Our target is a UPF0033 domain-containing protein from Gammaproteobacteria, possibly just one domain of it: MSQDITDATNPAVFIDAKGLKCPMPVIKLQQAIRTQPNGQVVAIECTDLSAEKDIGSWCRVNKHEFIKVESCDFGIICWVKVIKLTAP

Our starting binder is a nanobody: EVQLVESGGGVVQPGGSLRLSCAASGFTLPIDTMYWYRQAAGIERELIASISYGGTPRYVDSVKGRFTISRDNSENTMYLQMNSLRAEDTGLYYCAAITPIEGLPNTFLMYWGQGTLVTVSS

Here is the predicted structure of the unmutated complex.
């Protein structure tokens, strides 16, 4: 019900992708996620507005949770939760 | 110990003003961008304003013209001047800041304060 993007005990990893055009924001996100544990929240700042669609599609294919997008003067911030669950 | 401590919250009538502060301490690297977020009961935390190291402010539409963000890099302190307050501005206001992770390009760790409560009611 209530979403908690971050809290003081689980800080988010933040990626600066401002000024980059597709596909670079997705590539930066993919690189960052490789070293992150299951459940890690990652935020990425983008000026290219098409990054929302690209990141959303990438998360769907890769089974990560696309939490939300925030709009602001420079563009957007996309919030993703890393999902790395494996079946026994 | 890295800390962000918000202050200046309180109870104010509609149309009133408040000035929030966020004091940062314990950082060994320069703080890049600082943010104000707010959270009303029952909704997710939302970005309302940010300010770059160089002092460039950014706002969401709902607060433009009413709120002013600023920072003092020599004091590692950020401020939010809130004017023309409305009932919908009621909520817990969080300071957030990002700083580089040593050895990692374009990657930052985001720190949060504990929040300061703003209540706008008559």
């Amino acid at each position: 019900m209530s979403q908690d993007i971050t809290d003081a005990t689980n800080p988010a990893v933040f990626i600066d992708a401002k000024g980059l055009k597709c596909p670079m924001p997705v590539i930066k996100l993919q690189q960052a996620i490789r070293t992150q544990p299951n459940g890690q929240v990652v935020a990425i700042e983008c000026t290219d507005l098409s990054a929302e669609k690209d990141i959303g599609s990438w998360c769907r294919v890769n089974k990560h949770e696309f939490i939300k997008v925030e709009s602001c003067d420079f563009g957007i911030i996309c919030w993703v939760k890393v999902i790395k669950l494996t079946a026994p | 110990e890295v800390q962000l401590v918000e202050s200046g919250g309180g109870v104010v009538q509609p149309g009133g003003s408040l000035r929030l502060s966020c004091a940062a301490s314990g950082f060994t690297l320069p703080i890049d961008t600082m943010y104000w977020y707010r959270q009303a009961a029952g909704i997710e935390r939302e970005l309302i304003a940010s300010i770059s190291y160089g002092g460039t402010p950014r706002y969401v539409d709902s607060v433009k013209g009413r709120f002013t963000i600023s920072r003092d890099n020599s004091e590692n302190t950020m401020y939010l001047q809130m004017n023309s307050l409305r009932a919908e501005d009621t909520g817990l206001y969080y300071c957030a800041a990002i700083t580089p992770i040593e050895g990692l390009p374009n990657t930052f760790l985001m720190y949060w304060g504990q929040g300061t409560l703003v209540t706008v009611s008559s």

Let's look at the site, numbering each chain sequentially rather than by an antibody convention. The binder's CDR3 loop runs along a target strand, making backbone hydrogen bonds to target A12, F14 and D16, while several binder side chains gather around the F14 ring. Nearby, binder Y35 hydrogen-bonds to target E45, and the framework and CDR2 meet the target stretch from K68 to F74.

Every complex here is a model, and every binding outcome is predicted rather than measured. We make each variant from the best design so far, which we call the baseline, and compare the two.

## Variant 1: R58, N106 and T107

We begin with R58→Y, N106→F and T107→Q. R58 rests against target D73 and F74, N106 pairs its backbone with target D16, and T107 grazes target V13 and F14. Predicted affinity is lower, so we keep the starting design. The variant has no reliable placement on the target, and we cannot single out one mutation.

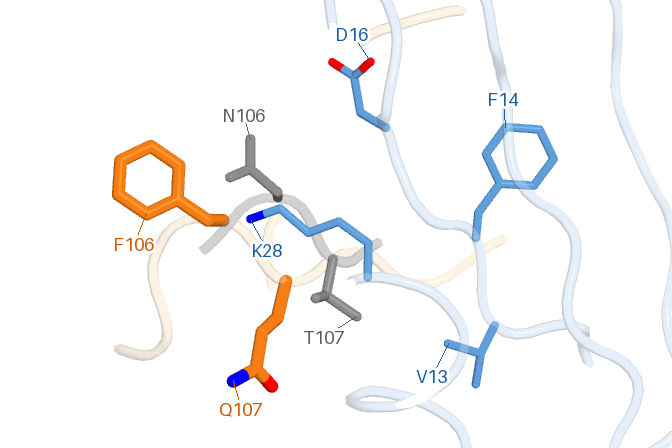
N106→F and T107→Q are overlaid on the baseline pose near target V13, F14 and D16, with old side chains gray, new ones orange and target residues blue. These views use one predicted model apiece and draw its polar contacts as dashes; only those that persist from model to model count as bonds in the text.

## Variant 2: Y59 and E102

Next come Y59→F and E102→K. The Y59 backbone hydrogen-bonds to target D73, while E102, in CDR3, makes no lasting contact. This variant is far superior by the score and becomes the baseline.

Neither new residue holds a contact, and binder Y35 loses its hydrogen bond to target E45, so the contacts don't explain the gain. A more positive binder may suit this acidic site, but neither mutation is tested alone.

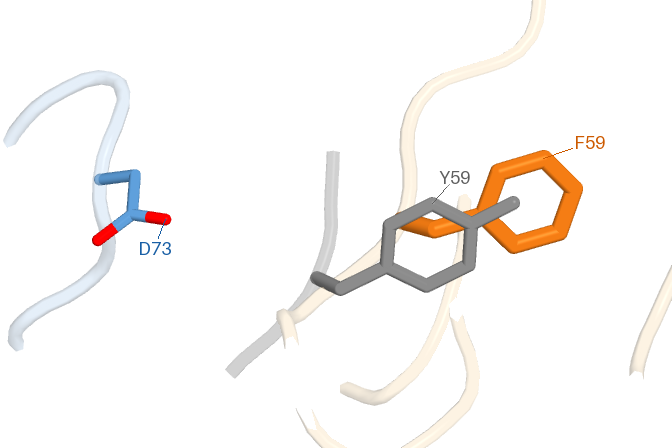
Y59→F is shown beside target D73.

## Variant 3: F108

Now consider F108→I. This CDR3 phenylalanine lies against target F14, and their backbones share a hydrogen bond. The variant underperforms badly in silico, with no dependable binding pose. Perhaps isoleucine, which branches close to the backbone, fits poorly where the two chains pair.

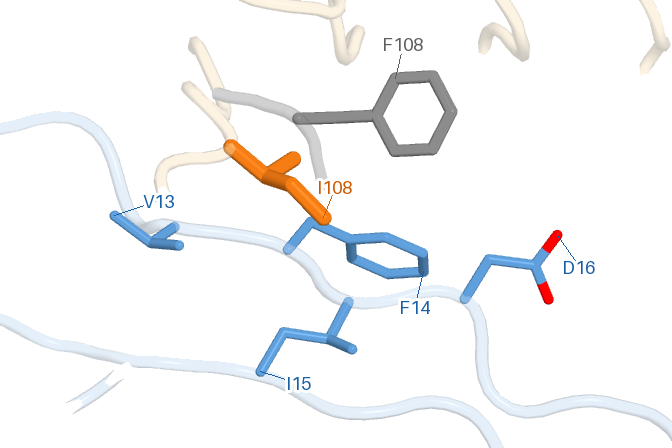
F108→I is overlaid on the baseline pose along target V13 to D16.

## Variant 4: T56 and F108

Here we combine T56→E with F108→R. T56, in CDR2, has no regular partner, whereas F108 meets target F14 through both ring and backbone. Predicted affinity is much lower, and the model cannot place the binder with confidence. Losing the ring or adding negative charge near an acidic site could be responsible.

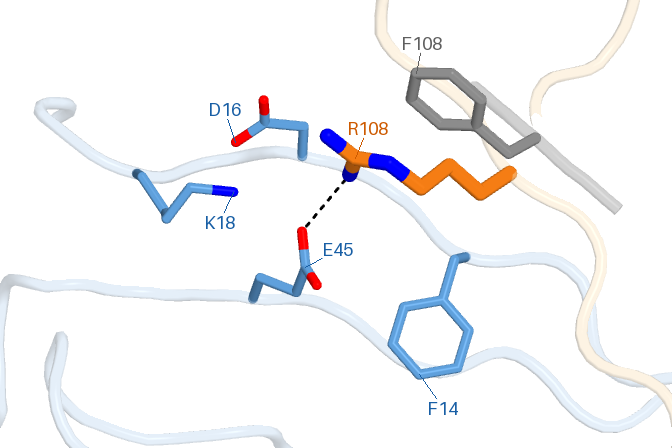
F108→R appears with target F14, D16, K18 and E45.

## Variant 5: Y35 and I101

Take Y35→V with I101→W. In this baseline, Y35 of CDR1 only brushes target F14 and E45, and I101 of CDR3 brushes target V13. By the score the pair is far inferior, and its pose is uncertain. Valine may leave a gap beside target F14, or tryptophan may crowd the loop.

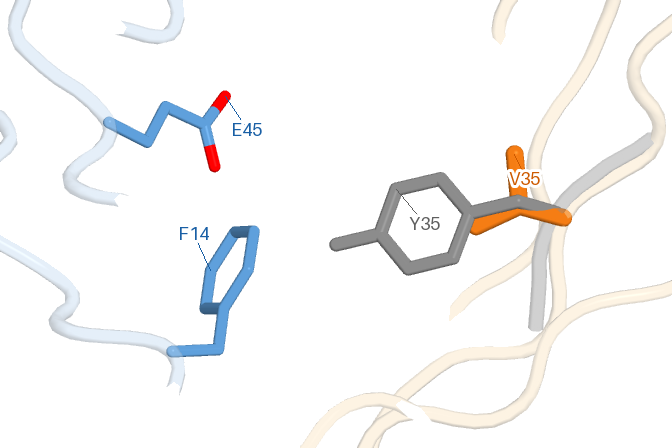
Y35→V is overlaid on the baseline pose beside target F14 and E45.

## Variant 6: R58 and F108

This time R58→A accompanies F108→R. R58 leans on target F74, and F108 lies against target F14 and bonds to its backbone. Predicted affinity comes out far lower.

A58 just skims target C72, D73 and F74, while R108 keeps the backbone bond without the packing. Binder Y35, L47 and T107 gain contacts, but M110 leaves target W79 and Y111 leaves target P11. The lost packing plausibly outweighs the gains.

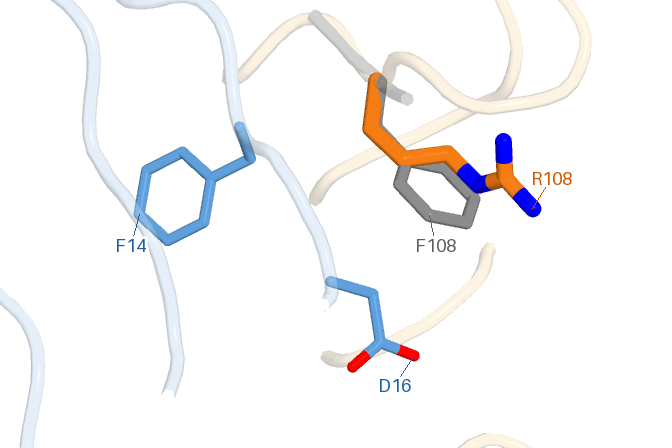
F108→R is drawn with target F14 and D16.

## Variant 7: G103

What about G103→S? This CDR3 glycine has no persistent contact with the target. In silico, the variant underperforms by a wide margin, and no trustworthy pose emerges. Contacts offer no explanation, though the loop may need a backbone shape that glycine adopts more easily than serine.

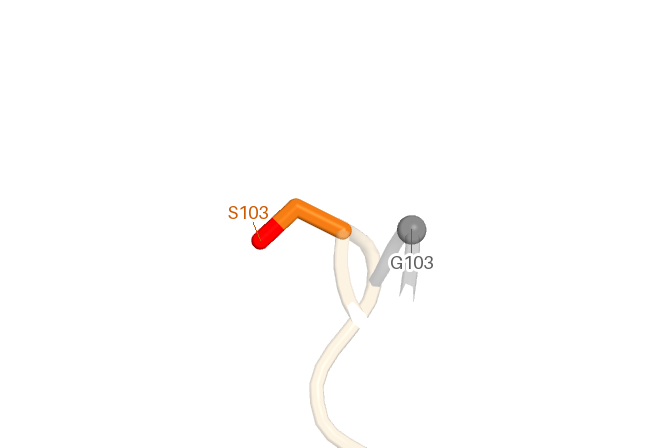
G103→S is shown, with no target residue close enough to draw.

## Variant 8: L104 and F108

We now pair L104→R with F108→R. L104 has no settled partner, and F108 still has its packing and backbone bond with target F14. The result is far inferior by the score. Without a reliable pose, we can only suspect that the two arginines unsettle CDR3 in this setting.

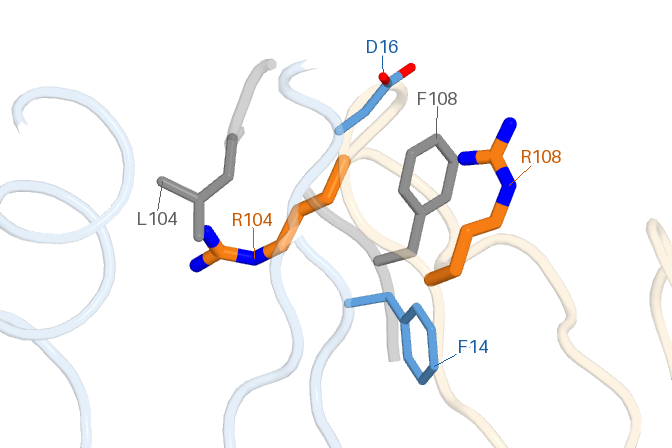
F108→R and L104→R appear with target F14 and D16.

## Variant 9: R58, L104 and F108

Now take R58→A, L104→R and F108→R together. R58 rests on target F74, L104 has no lasting contact, and F108 engages target F14. Predicted affinity is higher, and all three mutations enter the baseline.

A58 sits against target F74, R104 lightly touches target T35 and Q36, and R108 both packs against target F14 and keeps the backbone bond. Binder Y35 regains its bond to target E45, L47 meets target C72, and T107 meets target V13. Binder N106 loses its bond to target D16, and Y111 leaves target P11.

Notice that F108→R fares very poorly with either partner alone. The mutations seem to depend on one another, perhaps because together they let the binder settle differently.

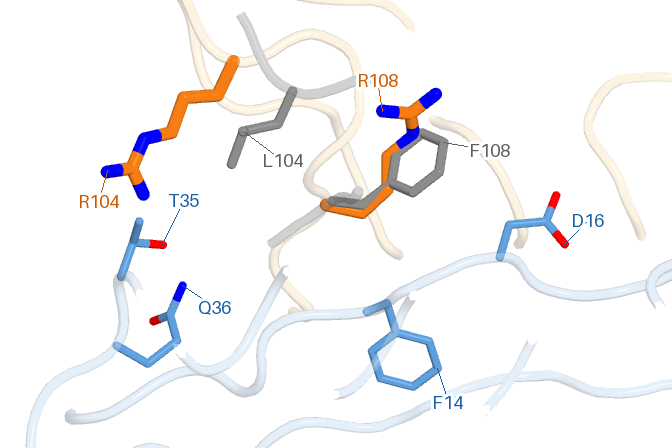
F108→R and L104→R are shown with target F14, D16, T35 and Q36.

## Variant 10: I98

I98→T changes a CDR3 residue that presses against target F14. The variant underperforms in silico. Threonine keeps that contact, so the likely cost lies in its quality: a smaller, more polar side chain covers an aromatic ring less well.

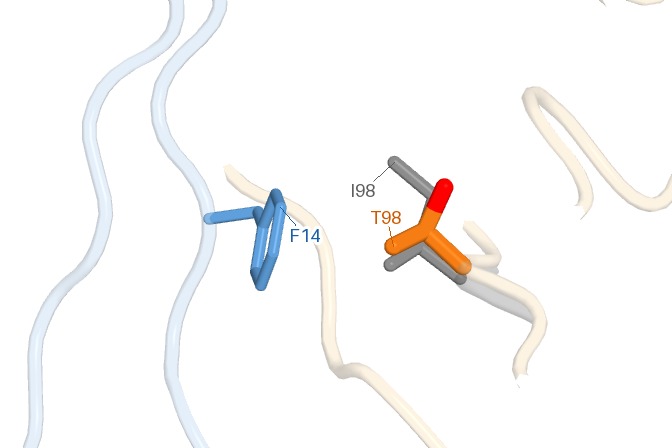
I98→T is drawn beside target F14.

## Variant 11: G103

We try G103→S on the present baseline, where the glycine again has no regular target partner. It is inferior by the score. Serine finds no partner either, although binder R104 gains a hydrogen bond to target T35. Losses in both backgrounds suggest that glycine matters for loop shape.

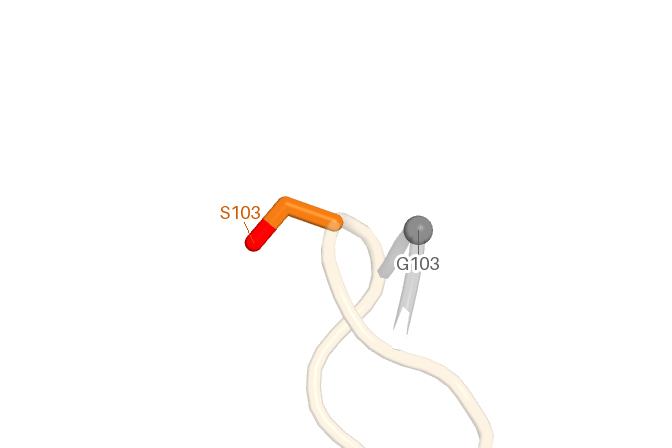
G103→S appears without any target residue in drawing range.

## Variant 12: T107

Next is T107→K, at a threonine now resting against target V13. Predicted affinity is far lower, and the binder's placement becomes uncertain. A charged side chain probably suits this hydrophobic contact poorly.

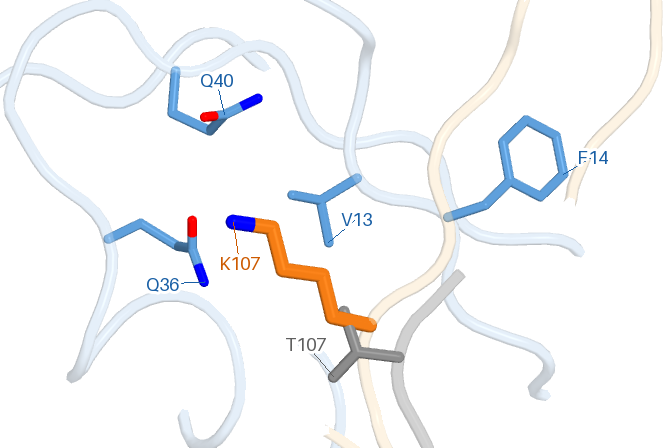
T107→K is shown with target V13, F14, Q36 and Q40.

## Variant 13: Y35, R108 and M110

Consider Y35→K, R108→D and M110→Y. All three old residues touch target F14. Y35 also hydrogen-bonds to target E45, while R108 and M110 pair with the target backbone at F14 and A12, respectively. This combination underperforms severely in silico and yields no convincing pose. It may disrupt the cluster around target F14, and aspartate could repel target D16, but we cannot separate these effects.

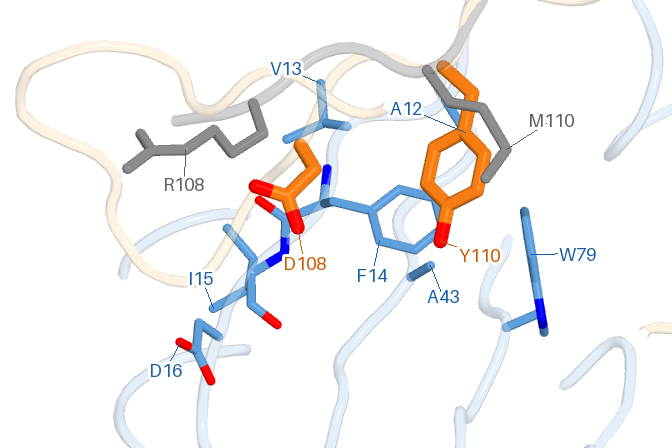
M110→Y and R108→D are overlaid on the baseline pose near target A12, F14, D16 and W79.

## Variant 14: F59

We turn to F59→V. In the current baseline, F59 hydrogen-bonds through its backbone to target D73. The score rates this variant far inferior, and its pose is unresolved. Valine has the same backbone groups, so the ring may help indirectly, by holding this part of CDR2 in shape.

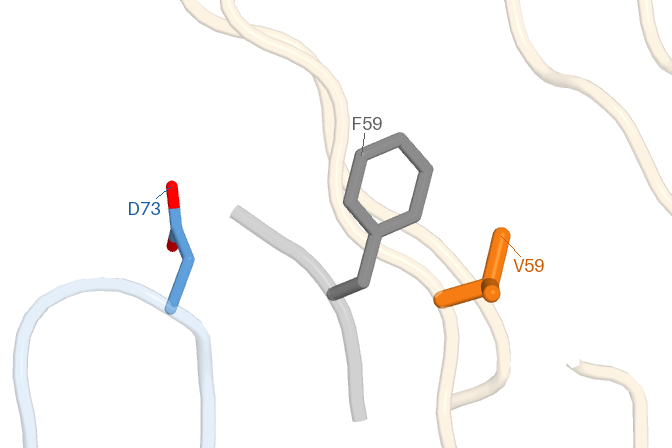
F59→V is drawn next to target D73.

## Variant 15: Y35 and T107

Here the mutations are Y35→R and T107→N. Y35 touches target F14 and bonds to target E45, while T107 lies against target V13. We get much lower predicted affinity and no dependable pose. Arginine might replace the tyrosine ring poorly, or asparagine might be too polar for target V13.

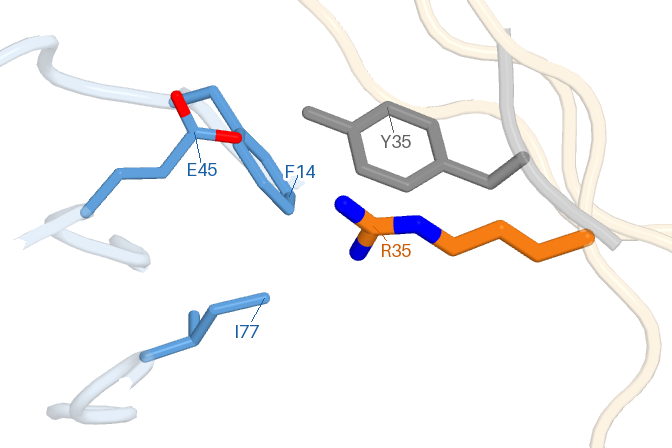
Y35→R appears with target F14, E45 and I77.

## Variant 16: R108

R108→M replaces the arginine that lies along target F14 and bonds to its backbone. The variant greatly underperforms in silico, and the model settles on no clear placement. Methionine is also long and flexible, which suggests that arginine's charged tip matters in this baseline, perhaps through attraction to the acidic surface nearby.

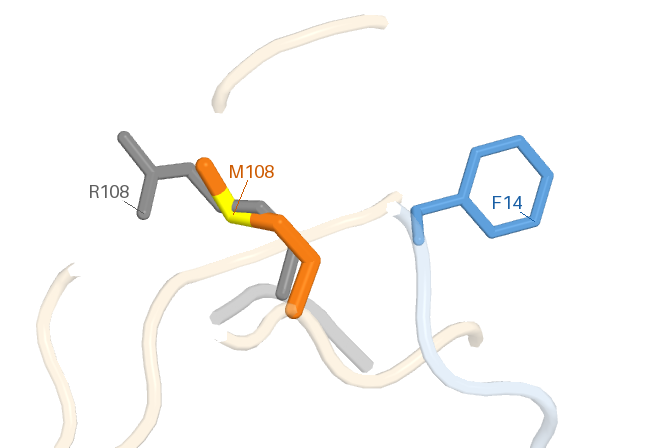
R108→M is overlaid on the baseline pose beside target F14.

## Variant 17: T107

Now try T107→L, again at the threonine touching target V13. The variant outperforms the baseline in silico and replaces it.

Leucine keeps the contact with target V13, while binder L109 gives up its own contact there. Because this is a single mutation, we can credit the leucine. A larger nonpolar side chain probably covers the valine better, consistent with the poor showing of lysine here.

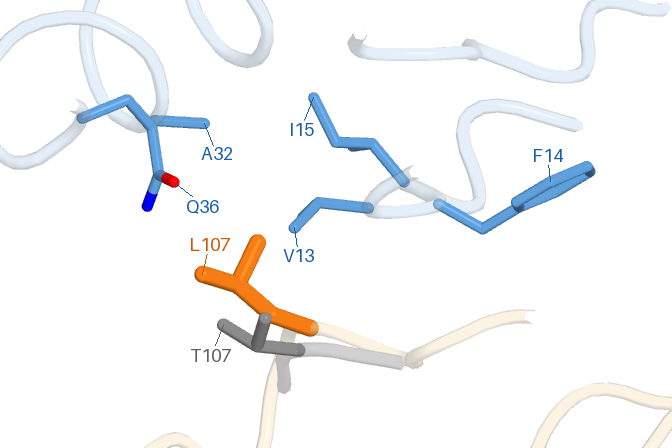
T107→L is shown among target V13, I15, A32 and Q36.

## Variant 18: R108 and M110

We combine R108→V and M110→W. R108 pairs with the target backbone at F14, and M110 does so at A12 while touching the F14 ring. Predicted affinity is far lower, with no reliable pose to inspect. Valine's branching, the lost charge or tryptophan's bulk could each disturb the fit along the strand.

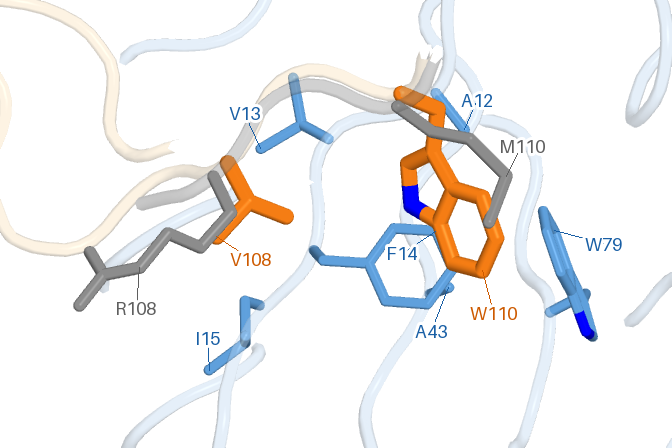
M110→W and R108→V are overlaid on the baseline pose near target A12, F14 and W79.

## Variant 19: Y35, A58 and L109

Take Y35→R, A58→W and L109→M. Y35 hydrogen-bonds to target E45, A58 contacts target F74, and L109 rests on target P11. The variant is far inferior by the score, so the baseline stands.

R35 forms a salt bridge with target E45, M109 spreads across target P11, A12 and V13, and binder Y111 and W112 gain contacts. However, W58 meets target D73 instead of F74, binder F59 loses its bonds to target D73, and L47 leaves target E70. The bulky tryptophan may displace CDR2, though it is not tested alone.

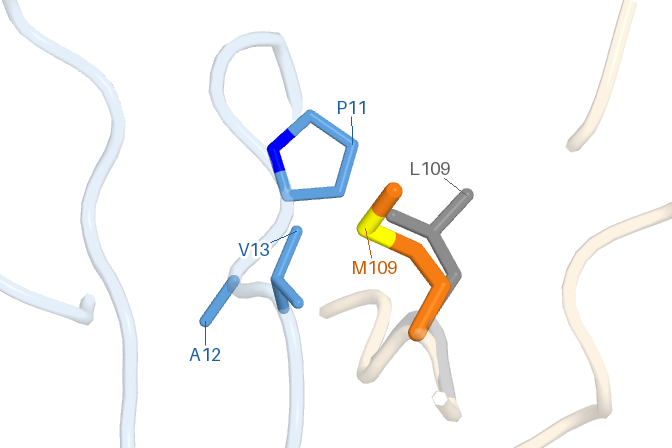
L109→M is drawn with target P11, A12 and V13.

## What the predictions favor

The best design is variant 17, carrying R58→A, Y59→F, E102→K, L104→R, T107→L and F108→R. Its predicted affinity is far higher than that of the start, and its interface is modeled with confidence.

Here is its sequence: EVQLVESGGGVVQPGGSLRLSCAASGFTLPIDTMYWYRQAAGIERELIASISYGGTPAFVDSVKGRFTISRDNSENTMYLQMNSLRAEDTGLYYCAAITPIKGRPNLRLMYWGQGTLVTVSS

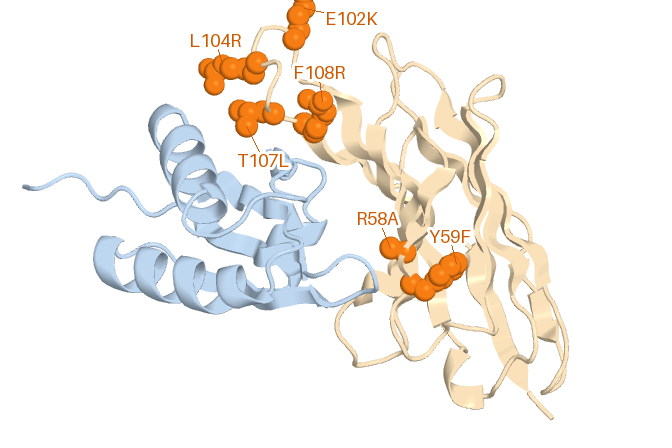
The whole final complex shows the target in pale blue, the binder in pale orange and side chains that differ from the start as orange spheres.

So what does this target want? The predictions favor a CDR3 that pairs with the target backbone at F14 and A12, through binder R108 and M110, and covers the strand with nonpolar side chains. I98 and M110 meet target F14, L107 meets target V13, and L109 meets target P11. Arginine at 108 is favored only together with A58 and R104, which in the final model hydrogen-bonds to target T35.

Around that core, binder Y35 and Y37 hydrogen-bond to target E45 and E70, binder E44 forms a salt bridge with target K68, and W112 holds target I5 and T6. In CDR2, the favored arrangement has a small residue at 58 against target F74 and an aromatic at 59, whose backbone bonds to target D73.

The predictions argue against serine for binder G103, threonine at 98, valine at 59, lysine at 107, and isoleucine or methionine at 108. Replacing Y35 or enlarging M110 also looks unfavorable, though we see those mutations only in combinations. Judge positions 58, 104 and 108 as a group, because their predicted effects depend on one another.